Scientist: The target is an integral membrane protein, and its largely helical surface mixes greasy side chains with polar ones. How does a small binder cover the first kind without burying the second away from hydrogen-bond partners?

The target sequence is: MNSKFFAVLGWVATATAMAMYVSYIPQISNNLSGMKGNWLQPLVAAINCVLWVTYGLMKKPKRDWPIAFANSPGIFFGLVAFITAL

The starting minibinder, 71 residues long, is: SEPSEEEEEAAALPADQEQDSLLEGAISGLKVLVEVAREHGDGILAAPAQQKLNEAQIQQSQARERIRRAQ

Co-folded model of the target and the binder:
């Protein structure tokens, strides 16, 4: 079993997810300036992130921390992008 | 002899272009992750990675559509 291999993959997934969450900042900025984008896309993304965080945290006896960490910021950024797009 | 086009592109949609660039990098990394997870036969890892890849591609498509509409 290559547990270190899976840990590294989890952190790579987290890093790429962080890059995509940072990309929400320009989208939110546009929404706030009146250049409203699509509201459905970030809402669905936030909901999906909630589901994956719940899934990762509820896996017992071993929590899947990479899934939880990869999706936790998406709840915040997705909700903010959704609210500012209204 | 087309420097004005590059200046207009760079000035017109910087936020959307920055989002596109960030997502391009994230998509590349996610594609590798999905491929490796599937090769290892780990459906638990492959499913969330594929979902995240799909999200990034949709977000990028939305950004590119806004760039196209503004042109």
């Amino acid at each position: 079993m290559n547990s270190k291999f899976f840990a590294v993959l989890g952190w790579v997934a987290t890093a790429t997810a962080m890059a995509m969450y940072v990309s929400y900042i320009p989208q939110i900025s546009n929404n706030l300036s009146g250049m409203k984008g699509n509201w459905l896309q970030p809402l669905v993304a936030a909901i999906n992130c909630v589901l994956w965080v719940t899934y990762g945290l509820m896996k017992k006896p071993k929590r899947d921390w990479p899934i939880a960490f990869a999706n936790s910021p998406g709840i915040f950024f997705g909700l903010v992008a959704f609210i500012t797009a209204l | 002899s087309e420097p004005s086009e590059e200046e207009e592109e760079a000035a017109a949609l910087p936020a959307d272009q920055e989002q596109d660039s960030l997502l391009e990098g994230a998509i590349s990394g996610l594609k590798v992750l999905v491929e490796v997870a599937r090769e290892h036969g780990d459906g638990i890892l492959a499913a969330p990675a594929q979902q995240k890849l799909n999200e990034a591609q949709i977000q990028q498509s939305q950004a590119r559509e806004r760039i196209r509409r503004a042109q």

Colleague: We can compare variants, each built on the current lead, meaning the best design so far. The structures and binding effects are computed, not measured, and may be mistaken.

Scientist: The first step is A26R+K52R, one substitution in each binder helix. What do the old residues touch, and what happens?

Colleague: The starting design has no reliable placement on the target, so I can't assign contacts. Predicted affinity decreases. The variant can't be placed either, which leaves the result unexplained.

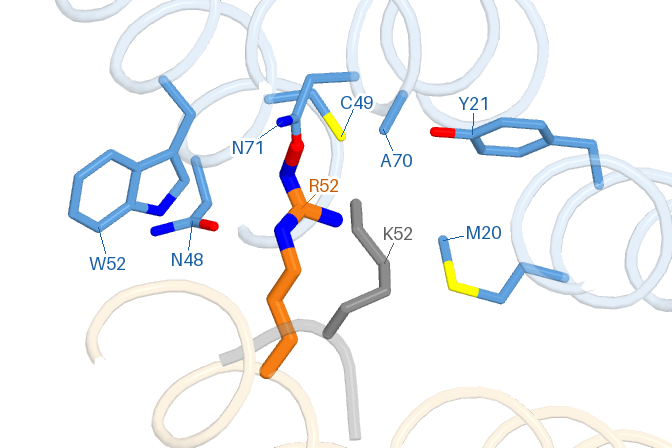
K52R is shown with the old side chain in gray, the new one in orange, and target residues including M20, W52 and N71 in blue. In every panel, a dashed line is a polar contact in that particular model; the text counts only contacts that most of the models share.

Scientist: What about P3E+G29L, in the binder's opening loop and first helix?

Colleague: Neither old residue has known partners, and predicted affinity stays about the same. Leucine generally suits a helix better than glycine, but the placement remains uncertain. We keep the starting design.

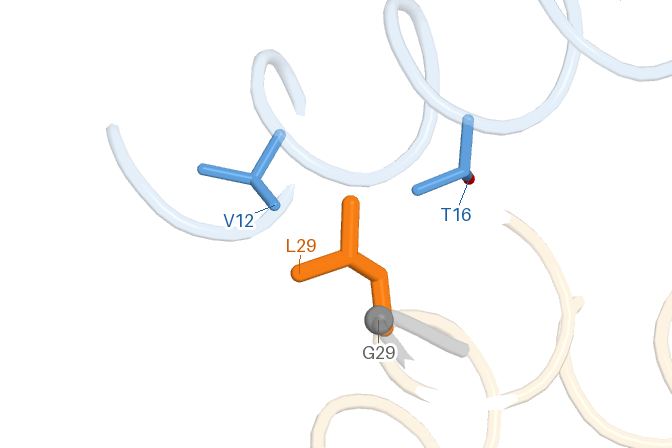
G29L is shown beside target residues V12 and T16.

Scientist: And K52F+Q59Y, which puts aromatic rings on the second helix?

Colleague: Again the old contacts are unknown. The pair is predicted to diminish binding, and there is no trustworthy complex to suggest why.

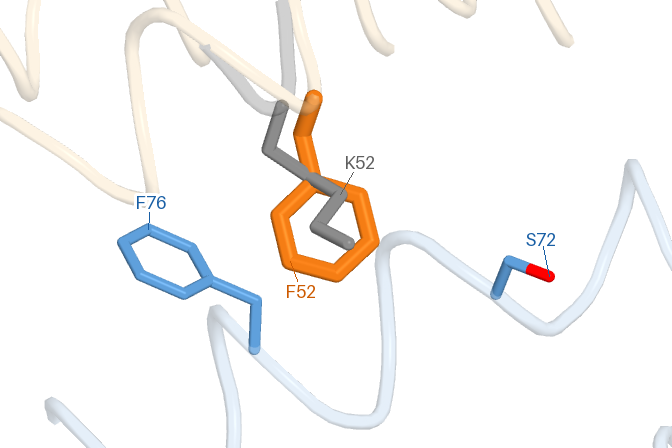
K52F is shown near target S72 and F76, with the old binder laid onto the new pose.

Scientist: Next is E8L, replacing a glutamate with no assignable contacts early in the first helix.

Colleague: Predicted affinity rises sharply, and this becomes the current lead. The binder now has a credible placement, with its L8 against G34 in a target loop. Glycine leaves its backbone accessible, and leucine can plausibly cover it without the cost of stripping water from a charge. That contact alone hardly explains so large a change, though.

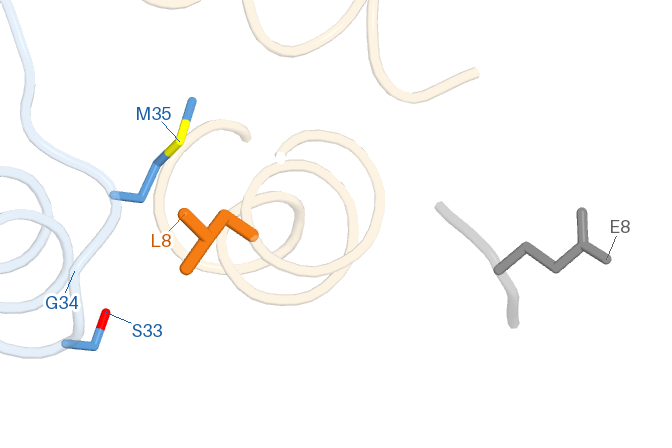
E8L is shown near target S33, G34 and M35, with the old binder superimposed on the new pose.

Scientist: The binder's I44, in the second helix, rests against target Y55. What does I44V do?

Colleague: Predicted affinity hardly moves, so I44 stays. Valine only grazes target Y55, K59 and I67, while binder Q62 gains contact with target Q41. The position seems to tolerate losing a carbon.

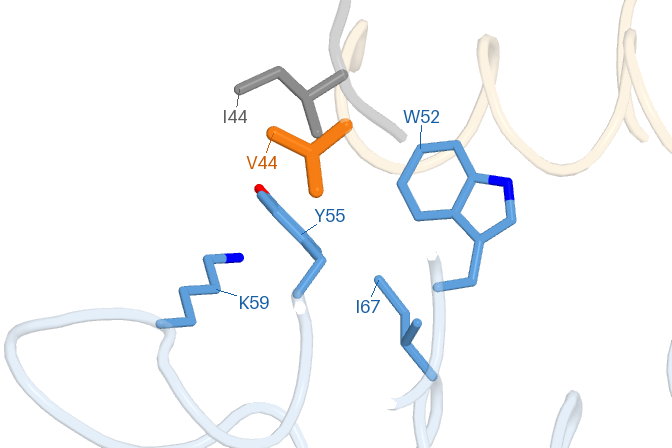
I44V is shown among target W52, Y55, K59 and I67.

Scientist: Farther along that helix, E55 lies against target A45. How does E55D fare?

Colleague: It is computed to be unfavorable. Aspartate just brushes target M20 and A45, although binder K52 gains a hydrogen bond to target Y21. Perhaps the shorter side chain has less freedom to hold its charge clear of that nonpolar patch.

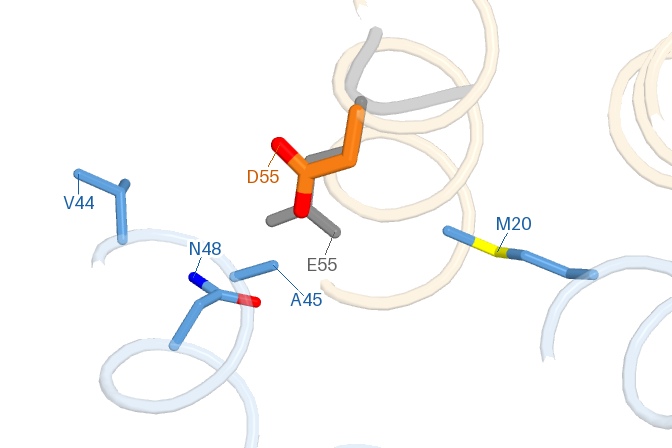
E55D is shown with target M20, V44, A45 and N48.

Scientist: Binder A26 lightly touches target T16, A19 and M20. Binder K52 lies along target M20 and hydrogen-bonds to target N71. What happens with A26S+K52Q?

Colleague: Predicted affinity falls steeply, and the binder can no longer be placed reliably. Serine brings a hydroxyl to a mostly nonpolar spot, while glutamine lacks lysine's charge and some of its reach. Either could disturb the fit around target M20, but this step can't separate them.

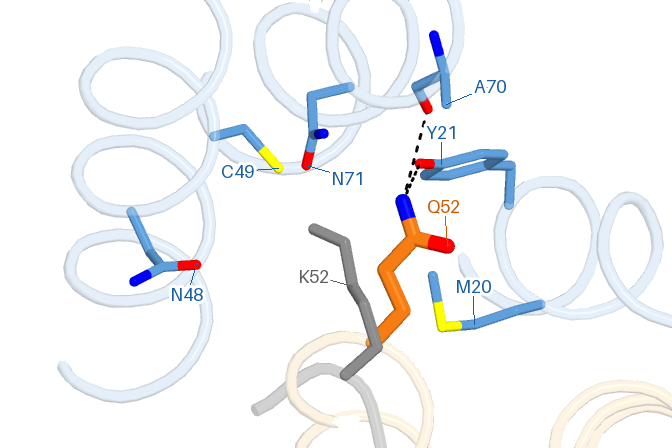
K52Q is shown with target residues including M20, Y21 and N71.

Scientist: Then comes L33F+Q51V. Binder L33 meets target L9 and A13, while binder Q51 hydrogen-bonds to the target's N48 and W52 and leans on that tryptophan.

Colleague: Predicted affinity decreases. Phenylalanine keeps the same partners, and valine still touches target W52 but can't make those hydrogen bonds. Binder I44 and A47 also lose their packing against target Y55 and W52, respectively. The lost polar contacts or the ring's extra bulk could be responsible.

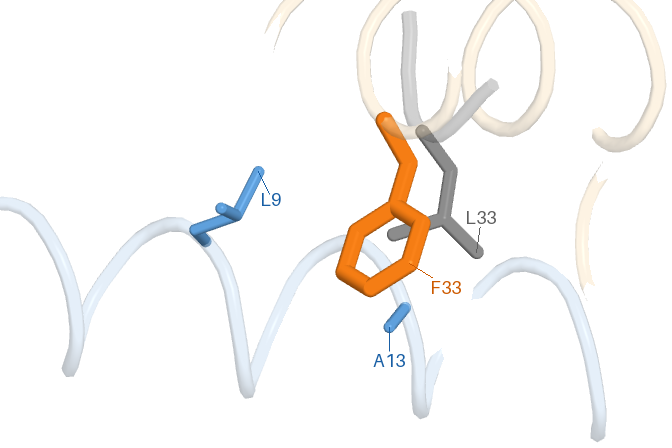
L33F is shown beside target L9 and A13.

Scientist: What about A15I+E55D? Binder A15, in the first helix, touches target P26, and binder E55 still meets target A45.

Colleague: The pair is predicted to diminish binding. Isoleucine stays on target P26, but binder E18 loses contact with it. Aspartate now touches target M20 and Q41 and hydrogen-bonds to target Y24 and Q41, while binder Q59 switches its hydrogen bond from target Q27 to S23. E55D is unfavorable alone, so it may be the burden here despite its new bonds.

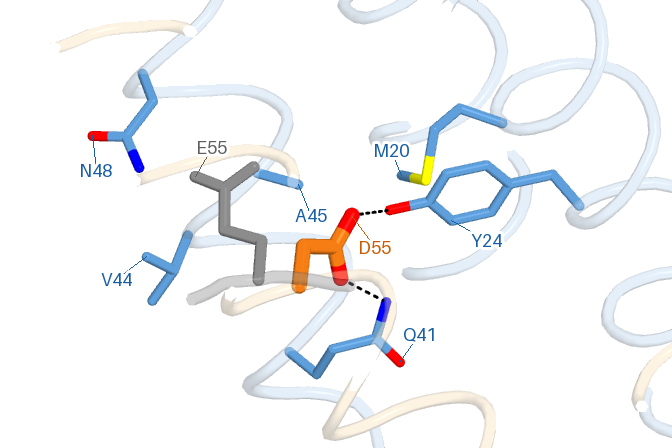
E55D is shown with target residues including M20, Y24, Q41 and A45.

Scientist: Binder E9 sits against M35 in the target's loop. Does E9M change anything?

Colleague: Predicted affinity is essentially unchanged. Methionine touches the same residue, suggesting that glutamate's carbon stem already supplies what this contact needs. The current lead still carries only E8L.

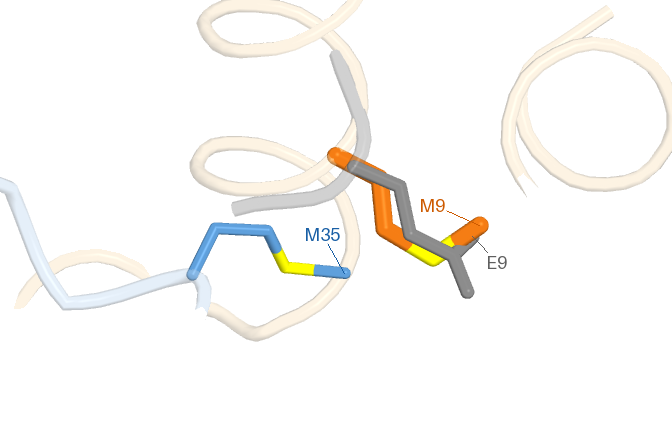
E9M is shown next to target M35.

Scientist: Now take A15E+Q51M, replacing the alanine on target P26 and the glutamine bonded to target N48 and W52.

Colleague: This is computed to be strongly unfavorable. Glutamate touches target P26 and N30 and hydrogen-bonds to target S29. Methionine keeps contact with target W52 but loses the hydrogen bonds. Both pairs that make binder position 51 nonpolar fare poorly, which hints that its amide matters, though partly burying a charge at position 15 could also be costly.

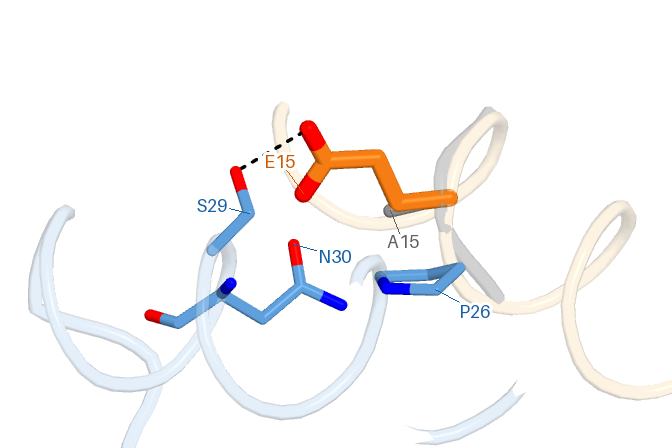
A15E is shown with target P26, S29 and N30.

Scientist: And A15N alone, at that same contact with target P26?

Colleague: Predicted affinity increases, so A15N joins E8L in the current lead. Asparagine fits against target P26 and N30 and hydrogen-bonds to target S29 and N30. A backbone hydrogen bond also links binder A12 with target N30, and binder Q62 meets target Q41. A neutral amide can both donate and accept hydrogen bonds, which probably suits this polar patch.

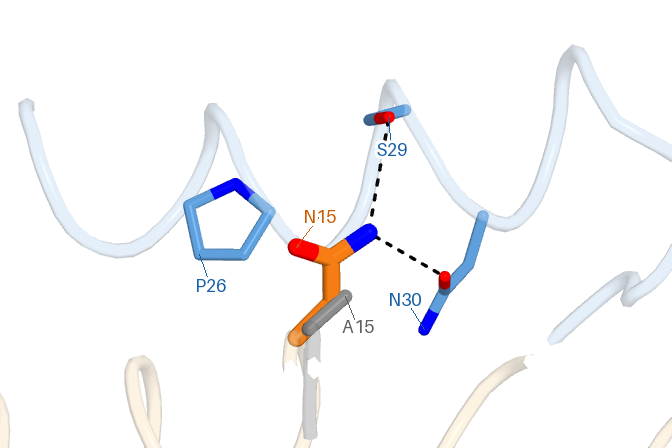
A15N is shown beside target P26, S29 and N30.

Scientist: In this lead, binder L8 rests on target M35. What does L8F do?

Colleague: Predicted affinity falls. The ring still meets M35, but binder N15 loses its hydrogen bond to target S29, and binder I44 its packing against target Y55. The bulkier side chain may shift the whole binder, so leucine stays.

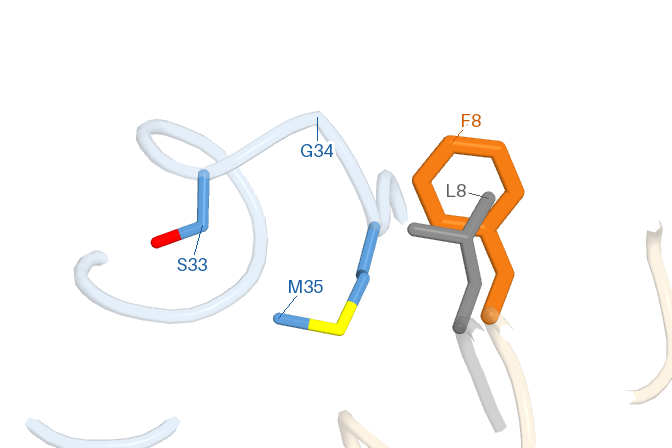
L8F is shown near target S33, G34 and M35.

Scientist: Binder L23, midway along the first helix, contacts target S23. How about L23V?

Colleague: Predicted affinity holds about level, and the lead keeps L23. Valine only skims the serine. The bond between binder A12 and target N30 disappears, as does the packing of binder Q19 on target S23 and binder Q59 on target Q41. Apparently some modelled contacts contribute little.

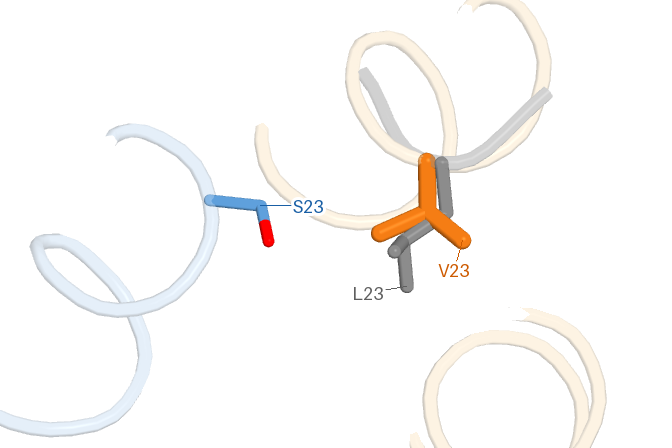
L23V is shown next to target S23.

Scientist: Binder Q19 lies against target S23 and P26, hydrogen-bonding to that serine's backbone and to target Q27. Binder G29 scarcely reaches target V12 and T16. What follows from Q19S+G29K?

Colleague: Predicted affinity decreases greatly. Serine keeps the backbone bond but loses the packing and the bond to target Q27, while lysine settles against target T16. Binder A12 loses its bond to target N30 and binder Q62 its contact with target Q41, although binder L45 gains contact with target L9 and binder Q59 bonds to target S23. Serine may be too short, or lysine may crowd the space glycine leaves; neither is tested alone.

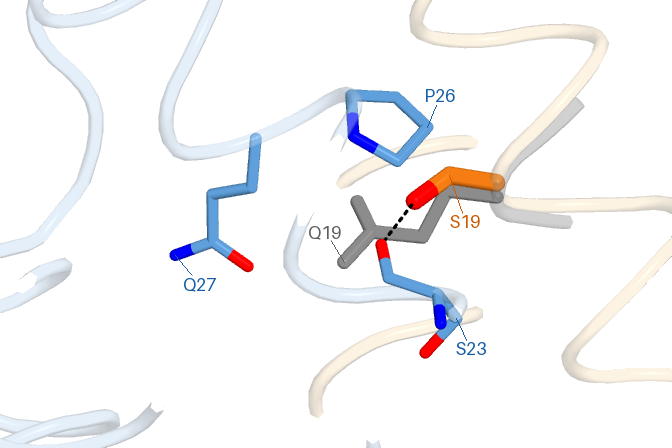
Q19S is shown with target S23, P26 and Q27.

Scientist: In the second helix, binder P48 touches target W52. Binder Q59 rests on target Y24 and Q41 and hydrogen-bonds to target Q27. What about P48D+Q59M?

Colleague: The pair is predicted to boost binding, and both enter the current lead. Aspartate contacts target W52 and I67 and hydrogen-bonds to target N71. Methionine keeps glutamine's packing without its hydrogen bond, and binder A26 settles onto target M20. Removing proline may relax the helix, and methionine may suit the tyrosine ring, but the credit can't be divided. Binder Q51 trades its hydrogen bonds for packing against target N48, so those bonds seem not to be indispensable.

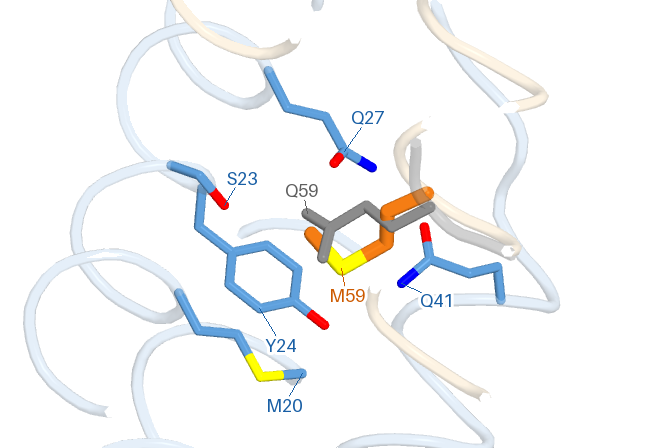
Q59M is shown with target residues including Y24, Q27 and Q41.

Scientist: That leaves binder D48 against target W52, I67 and N71, and binder E55 against target M20 and A45. How does D48N+E55T fare?

Colleague: Predicted affinity rises, and both are kept. The binder's new N48 preserves aspartate's contacts, including the hydrogen bond, and threonine touches target M20. Binder Q51 regains its hydrogen bonds to the target's N48 and W52. Each substitution removes a negative charge beside uncharged target residues, so cheaper burial is a likely reason, though either could dominate.

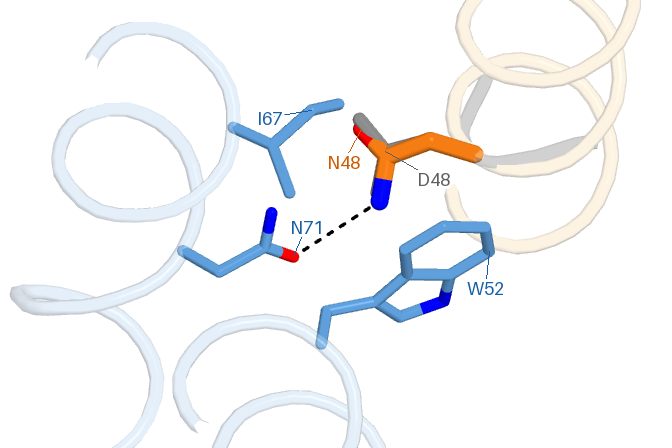
D48N is shown with target W52, I67 and N71.

Scientist: Which design comes out best overall?

Colleague: That one, which is E8L+A15N+P48N+E55T+Q59M relative to the start. Its predicted affinity is far higher, and its interface is modelled with confidence.

Its sequence is: SEPSEEELEAAALPNDQEQDSLLEGAISGLKVLVEVAREHGDGILAANAQQKLNTAQIMQSQARERIRRAQ

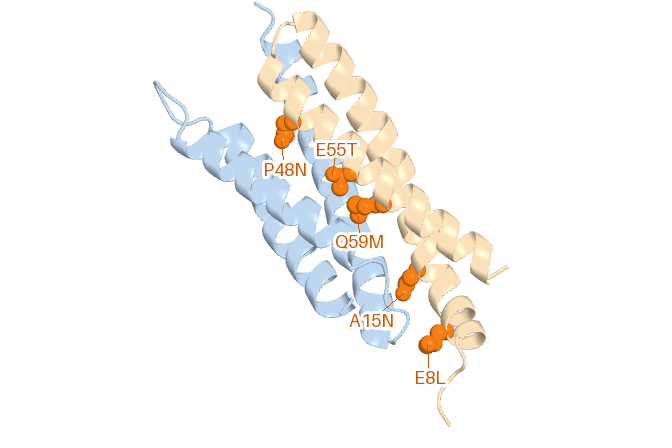
The whole final complex is shown with the target in pale blue, the binder in pale orange, and side chains that differ from the start as orange spheres.

Scientist: So what does this target want from a binder?

Colleague: The predictions favor moderately sized nonpolar side chains interspersed with neutral amides. On the binder's first helix, that means leucine at 8 against target G34 and M35, asparagine at 15 for target S29 and N30, and probably glutamine at 19 for target S23 and Q27. Binder A26 and L33 supply nonpolar contacts farther along.

On the second helix, where the evidence comes mostly from paired substitutions, they favor asparagine at 48 and lysine at 52 for target N71, glutamine at 51 for target N48 and W52, threonine at 55 against target M20, and methionine at 59 against target Y24 and Q41.

They argue against glutamate or phenylalanine at binder position 8, aspartate at 55 and, less certainly, nonpolar side chains at 51. They also caution against choosing a charged residue just because it adds a hydrogen bond to this largely uncharged surface.